# Interface mutations in a minibinder against a Thermoanaerobacter nucleotidyltransferase domain protein

The target was a nucleotidyltransferase domain-containing protein from Thermoanaerobacter. Its binding site comprised a short strand and the neighbouring loops and helices, acidic at one end and largely hydrophobic at the other.

Target sequence: MFYKVDGIFYDKKKLKEFVNKYNISLILIFGSYAKGRARESSDLDIGIKFDKNIDMNLYSSILRELVEIFNREDIDVVVLNYTDPLLRFEIISSCKVLYQAYSGAYIDFYLYSVKSYDDVKKLRKLEENYLKKGIKNELQRCHPPQIDKSF

Starting sequence of the 64-residue binder: MSPEDKDLLRKQTFIRMKGQLLRAKSLAAVEAIIRRFARGYAPFPPEEKREADAAIAAARRRLS

This is the structural model for those sequences.
């Protein structure tokens, strides 16, 4: 669903050109603007998922195009392809969908984000239990598992 | 996450932190940004840590 989000206006033509140019599958608005709590000093928080991994050298170009699409310079862009599980879960907890390239794009990202968060939550609980039992040499050797250990 | 993916996450995190510091409008906002990025989401190598510390100092001077 394509929409004005909490008083945010954007150029629909430029957005269409932008998503086609970079092969974007998903654009989310998150943070204070999505929650209806934005203040004058708040950044517009935008999450973007690309079909394939993107060269981070393009980050500045992408940001400049978004500035023109939204007509504002206070934009914080998160490339969803390279996010940590806690940030991904925070994003899906309060986001609004600006663009989907196909009808399952958000659902796919949501399910992946929930699974990743559940794995990190289990790790955090294990680490907390070790800290409560005091300091032992084994505790210092405990490495957090990989975030995506389902392989 | 692959080593390449972890490196890209770190680069993104560093760029975002610098951008947020440049746009910060108060000392309270600067402190919130520091807490956001220091909680283990963005471990910086020594050179990037030095740049991050410089960006923090510059933001504090601007808003003093």
């Amino acid at each position: 669903m394509f929409y004005k989000v909490d008083g945010i206006f954007y150029d629909k033509k430029k957005l269409k050109e932008f998503v086609n140019k970079y092969n974007i599958s998903l654009i989310l608005i998150f943070g204070s603007y999505a929650k209806g709590r934005a203040r004058e000093s708040s950044d517009l928080d935008i999450g973007i998922k690309f079909d394939k991994n993107i060269d981070m050298n393009l980050y500045s170009s992408i940001l400049r195009e978004l500035v023109e699409i939204f007509n504002r310079e206070d934009i914080d862009v998160v490339v969803l392809n390279y996010t940590d599980p806690l940030l991904r879960f925070e994003i899906i907890s309060s986001c609004k969908v600006l663009y989907q390239a196909y009808s399952g794009a958000y659902i796919d990202f949501y399910l992946y984000s929930v699974k990743s968060y559940d794995d990190v939550k289990k790790l955090r609980k294990l680490e907390e239990n070790y800290l409560k039992k005091g300091i032992k040499n084994e505790l210092q050797r405990c490495h957090p598992p990989q975030i995506d250990k389902s392989f | 996450m692959s080593p390449e993916d972890k490196d890209l996450l770190r680069k993104q995190t560093f760029i975002r932190m610098k951008g947020q510091l440049l746009r910060a409008k108060s000392l309270a906002a600067v402190e919130a940004i520091i807490r956001r990025f220091a909680r283990g989401y963005a471990p910086f190598p020594p050179e990037e840590k030095r740049e991050a510390d410089a960006a923090i100092a510059a933001a504090r001077r601007r808003l003093s």

The target strand ran from I75 to V79. Target residues D43, D74 and D76 formed the acidic end of the site, and M56, Y59, V79 and Y82 the hydrophobic end, with the binder's first helix spanning both. All structures and effects on binding came from computed models of the complex, not from measurements. Each step tested one mutation against the parent sequence, meaning the best design up to that point.

## The central strand, acidic patch and binder periphery

In step 1, binder mutation R16L was predicted to be severely damaging. R16 had formed a salt bridge with target D76 and rested against V78, whereas the leucine variant could not be placed reliably on the target. Leucine offers a hydrophobic surface but lacks arginine's reach and charge, which suggested that the pairing with D76 mattered.

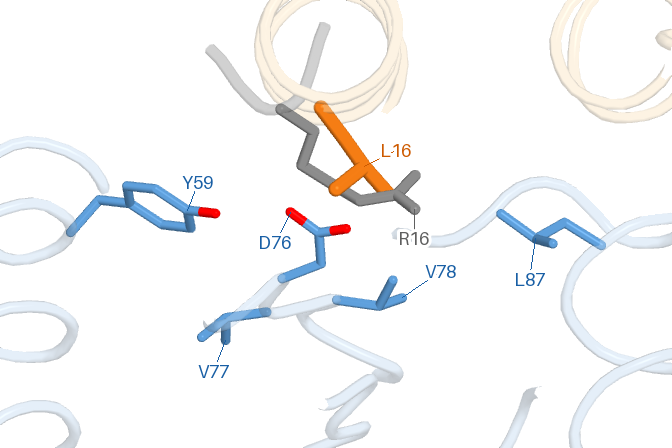
Binder mutation R16L, with the old side chain in gray, the new one in orange and target residues, including D76 and V78, in blue. The close-ups each come from a single predicted structure, whose polar contacts are dashed; some don't hold up in repeat predictions, and the text doesn't count them.

R23Y, in step 2, was predicted to be damaging. The arginine had touched target D43 and D74, forming a salt bridge with D43 and a hydrogen bond to the I75 backbone. No dependable binding mode emerged with tyrosine, whose bulky, neutral ring may have suited these acidic loops poorly.

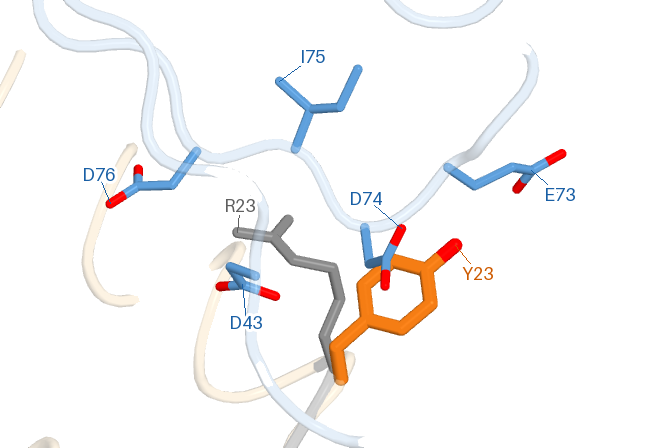
R23Y laid onto the parent's pose, with target D43, D74 and I75.

Step 3 introduced L22R, which was predicted to be advantageous. Neither leucine nor arginine made a persistent target contact from this first-helix position, so the contacts did not explain the gain. Extra positive charge near an acidic surface was one possible cause. L22R was carried forward into the parent sequence.

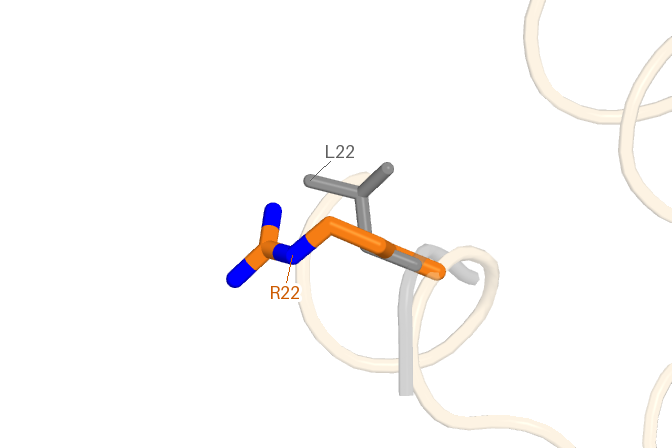
L22R on the binder, with no target residue close enough to be drawn.

The prediction for Q12V in step 4 was strongly damaging. Binder Q12 had lain against target V78 and V79 and hydrogen-bonded to the backbone of V79 and Y82. With valine, the binder's placement became uncertain. This short, branched side chain cannot form those bonds and is less favorable in a helix, either of which could have contributed.

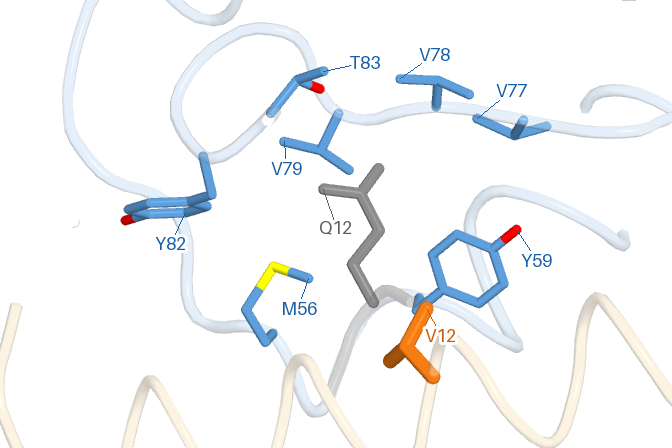
Q12V beside target V78, V79, Y82 and T83.

Step 5 moved to the binder's second helix with R39Y, a mutation predicted to be tolerated, with no appreciable change. Neither side chain engaged the target consistently, which probably explained why a charge could be exchanged for an aromatic ring. The parent sequence kept R39.

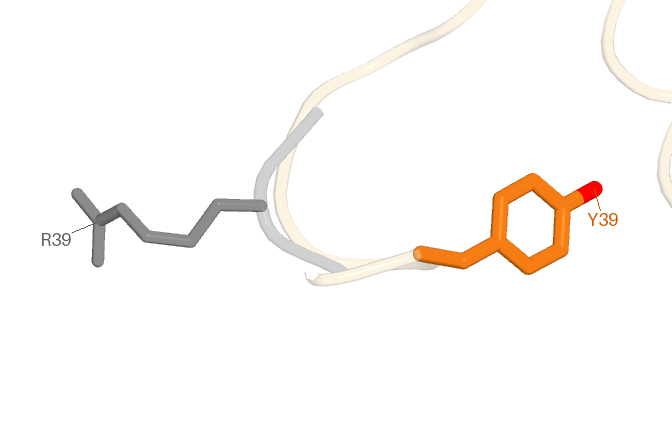
R39Y with the old binder laid onto the new pose and no target residue near enough to show.

Q20Y, tested in step 6, was predicted to be highly damaging. Binder Q20 had contacted target D76 and hydrogen-bonded to it, one helical turn from R16. The tyrosine variant had no well-defined position on the target. A rigid ring probably could not reproduce the geometry of the flexible amide beside this aspartate.

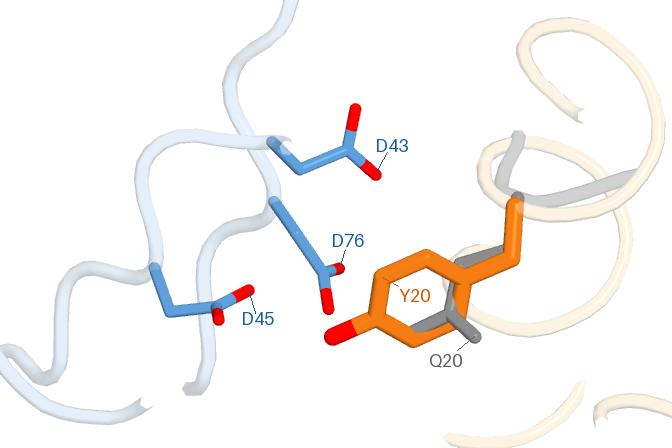
Q20Y superimposed on the parent's pose, with target D43, D45 and D76.

In step 7, a severely damaging effect was predicted for R23W. The parent's arginine lay against target D43 and D74 and paired with the charge of D43, but the tryptophan variant gave no trustworthy arrangement of the complex. The large indole plausibly fitted badly among the carboxylates while offering no compensating charge.

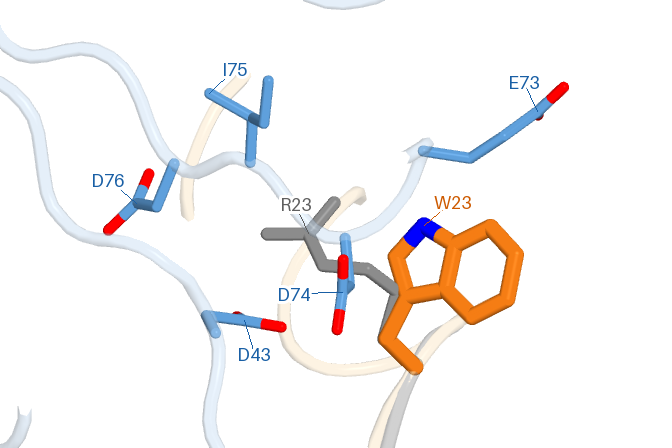
R23W laid onto the parent's pose, near target D43, E73 and D74.

L27R, in step 8, was predicted to be tolerated but brought no benefit. This second-helix position had no lasting target contact before or after the mutation, and the parent sequence retained leucine. Comparison with L22R suggested that added positive charge did not help at every location.

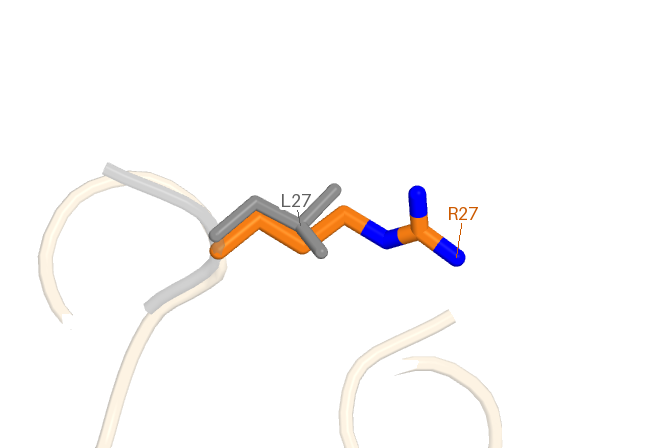
L27R on the binder, with no target residue within drawing distance.

## The hydrophobic patch and the flanking loops

Step 9 tested L8F, and the prediction was advantageous. Binder L8 had touched target M56 and Y82; phenylalanine kept these contacts and also reached I54, Y59 and V79. Elsewhere, binder D5 gained contact with target Y82, K11 with M56, and Q12 with Y59. The larger ring appeared to fill the hydrophobic patch more completely and to seat the neighbouring helix against it. L8F joined L22R in the parent sequence.

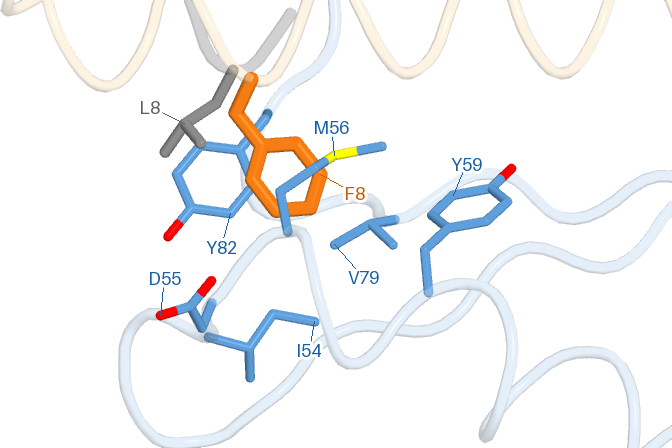
L8F among target I54, M56, Y59, V79 and Y82.

F8Y followed in step 10 and was predicted to be severely damaging. Whereas phenylalanine had nestled among target I54, M56, Y59, V79 and Y82, the tyrosine variant could not be positioned with confidence. The residues differ only by a hydroxyl, so the patch probably lacked room or a hydrogen-bonding partner for that group.

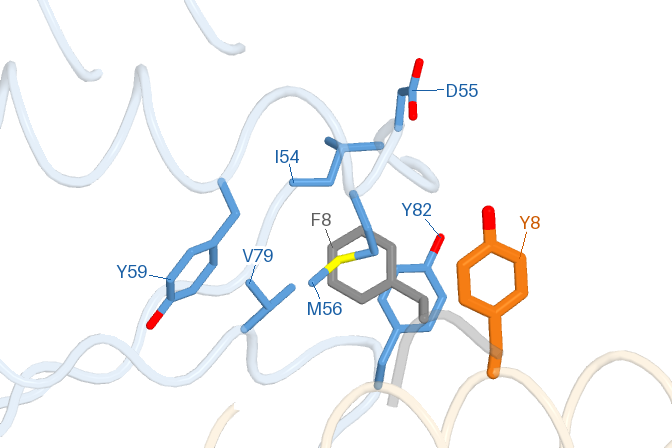
F8Y with target I54, D55, M56, Y59, V79 and Y82.

For R23H in step 11, the predicted effect was strongly damaging. Arginine had maintained its salt bridge to target D43 and its contact with D74, while histidine left the binding mode unresolved. A shorter, mostly neutral side chain may have held the acidic loops less well in this parent sequence.

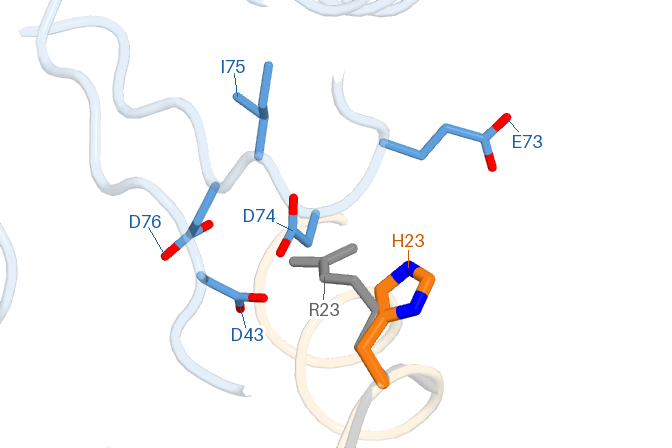
R23H overlaid on the parent's pose, with target D43, E73 and D74.

Step 12 brought L9N, predicted to be advantageous. Both leucine and asparagine touched target T83, and the contact changes appeared at binder Q12. That residue gained a hydrogen bond to T83 while losing its contact with V78 and its bond to the Y82 backbone. A small polar neighbour may have let Q12 settle more favorably against this loop. L9N was retained alongside L8F and L22R.

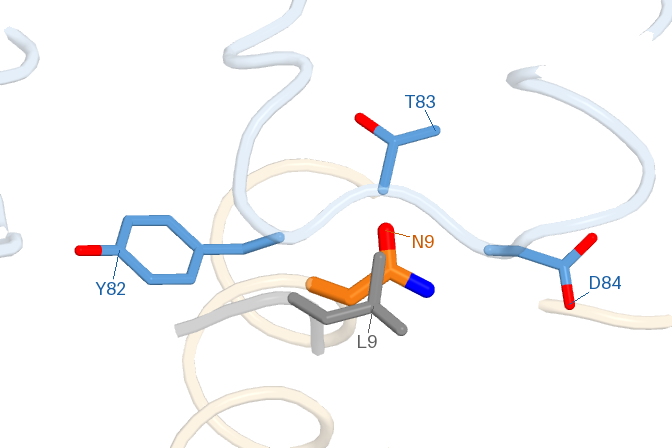
L9N next to target Y82, T83 and D84.

At the same position, N9V was predicted to be highly damaging in step 13. Asparagine had rested against target T83, but no reliable complex was obtained with valine. Leucine had supported a defined interface here, so hydrophobicity alone seemed an insufficient explanation. Valine's branching close to the backbone may have disturbed the helix or crowded the loop.

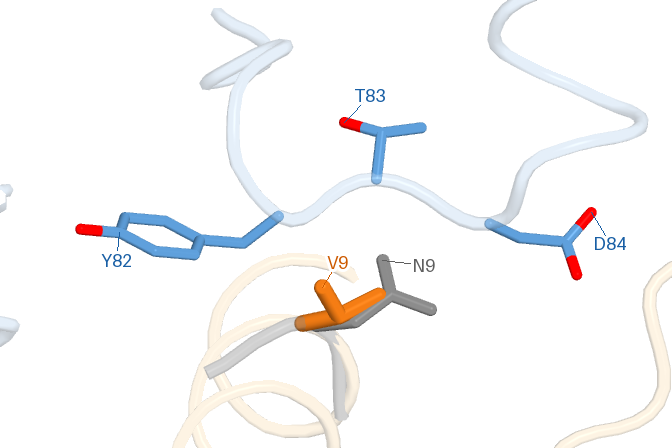
N9V laid onto the parent's pose, beside target Y82, T83 and D84.

In step 14, N9F was predicted to be damaging. The ring extended beyond target T83 to Y82, D84 and L87, and binder M1 gained contacts with T83 and D84. However, binder Q12 lost its hydrogen bond to T83 and returned to the Y82 backbone. The broader contact apparently did not make up for the polar arrangement seen with asparagine, which stayed in the parent sequence.

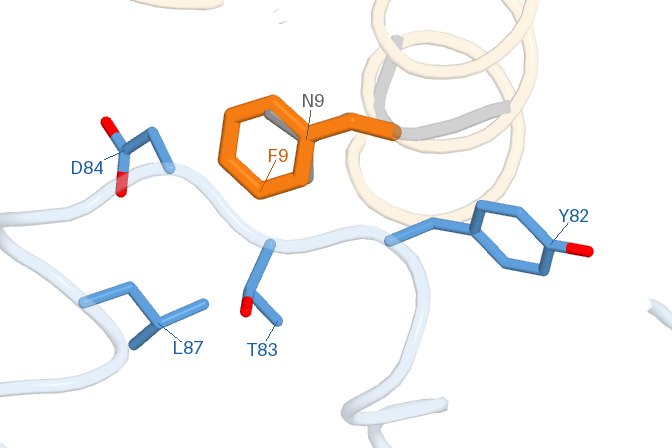
N9F with target Y82, T83, D84 and L87.

## The acidic loops, second binder helix and target helix around Y59

Step 15 tested R23H in the parent sequence that now carried N9, and it was predicted to be tolerated, with essentially no change. Histidine preserved the contacts with target D43 and D74, losing the salt bridge but forming a hydrogen bond to the E73 backbone. Binder M1 also gained contacts with target T83 and D84. These additions may have compensated, although the contacts did not establish why the outcome differed so much from step 11. R23 was kept.

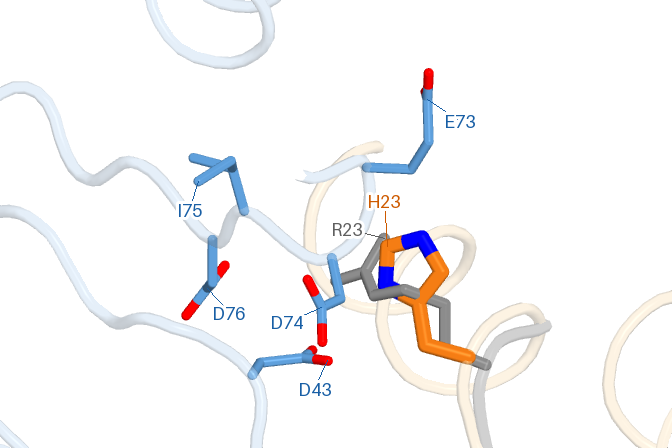
R23H beside target D43, E73, D74 and I75.

R39D, in step 16, was predicted to be tolerated, leaving the design about level with its parent. Neither residue held a stable contact with the target. Together with R39Y, this charge reversal suggested that the position contributed little to the interface. The mutation was not carried forward.

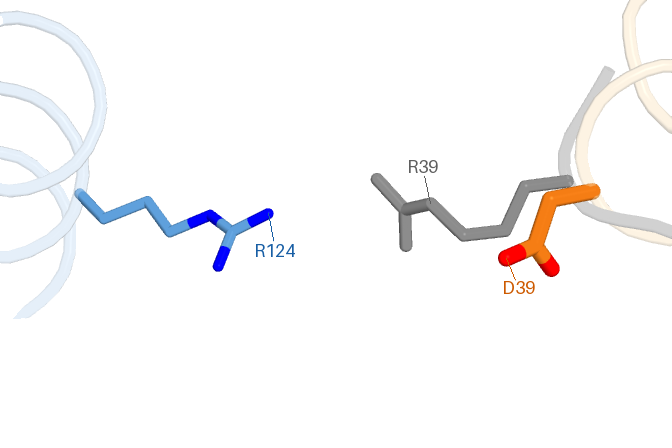
R39D on the binder, shown with target R124.

Step 17 examined I15R, for which the prediction was severely damaging. Binder I15 had leaned against target Y59. Arginine kept that contact, reached M56 and hydrogen-bonded to S60, but the bond between binder Q12 and target T83 disappeared. That loss, and the cost of placing a charge against a hydrophobic surface, may have outweighed the new interactions.

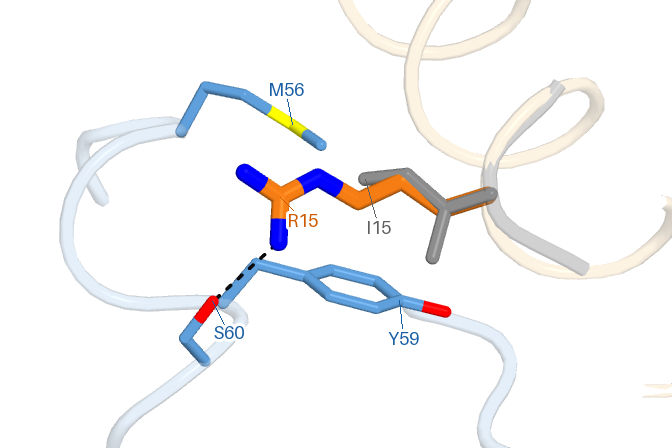
I15R with target M56, Y59 and S60.

In step 18, R23N was predicted to be strongly damaging. Asparagine still touched target D74 but lost both the contact and the salt bridge with D43. Farther along the helix, binder F8 lost contact with target Y59. The short, neutral amide probably could not span the acidic loops, and the distant change suggested a shift in how the helix sat.

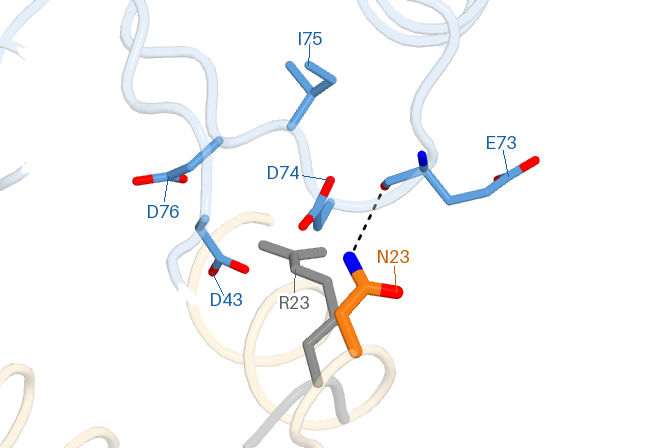
R23N near target D43, D74 and D76.

## The complete interface

The best design overall was the parent sequence established in step 12, carrying L8F, L9N and L22R. It was predicted to bind far better than the starting design, and its interface was modelled with confidence.

Final sequence: MSPEDKDFNRKQTFIRMKGQLRRAKSLAAVEAIIRRFARGYAPFPPEEKREADAAIAAARRRLS

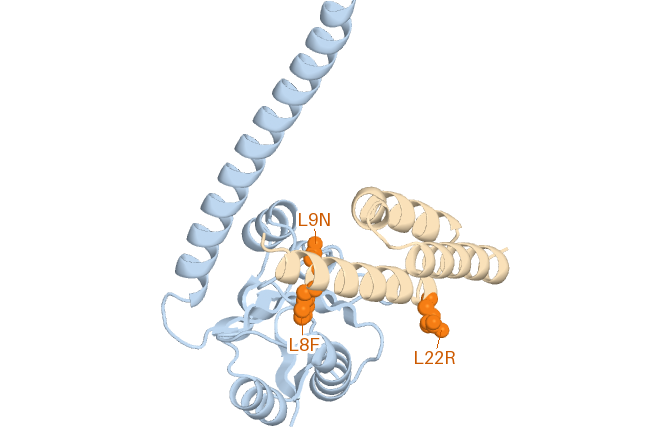
The whole final complex, with the target in pale blue, the binder in pale orange and side chains that differ from the start as orange spheres.

The predictions favored a binder helix that matched each part of the site in turn. At the hydrophobic end, they preferred phenylalanine at binder position 8, among target I54, M56, Y59, V79 and Y82, with nonpolar I15 against Y59. Beside the adjoining loop, they favored a small polar asparagine at binder position 9 and a glutamine at position 12, which hydrogen-bonded to target T83 and the V79 backbone.

At the acidic end, the predictions favored long hydrogen-bond donors: binder R16 and Q20 for target D76, and binder R23 for target D43 and D74. Histidine matched R23 in only one of the two backgrounds tested. Arginine was also preferred to leucine at binder position 22 despite having no persistent contact, whereas positions 27 and 39 were indifferent to the mutations tried.

The predictions disfavored tyrosine at binder position 8, valine or phenylalanine at 9, and arginine at 15. They also weighed against valine at 12, leucine at 16, tyrosine at 20, and large aromatics or asparagine at 23, all of which replaced residues making polar bonds to the target. Additional contacts were not enough to improve predicted binding, as N9F and I15R showed.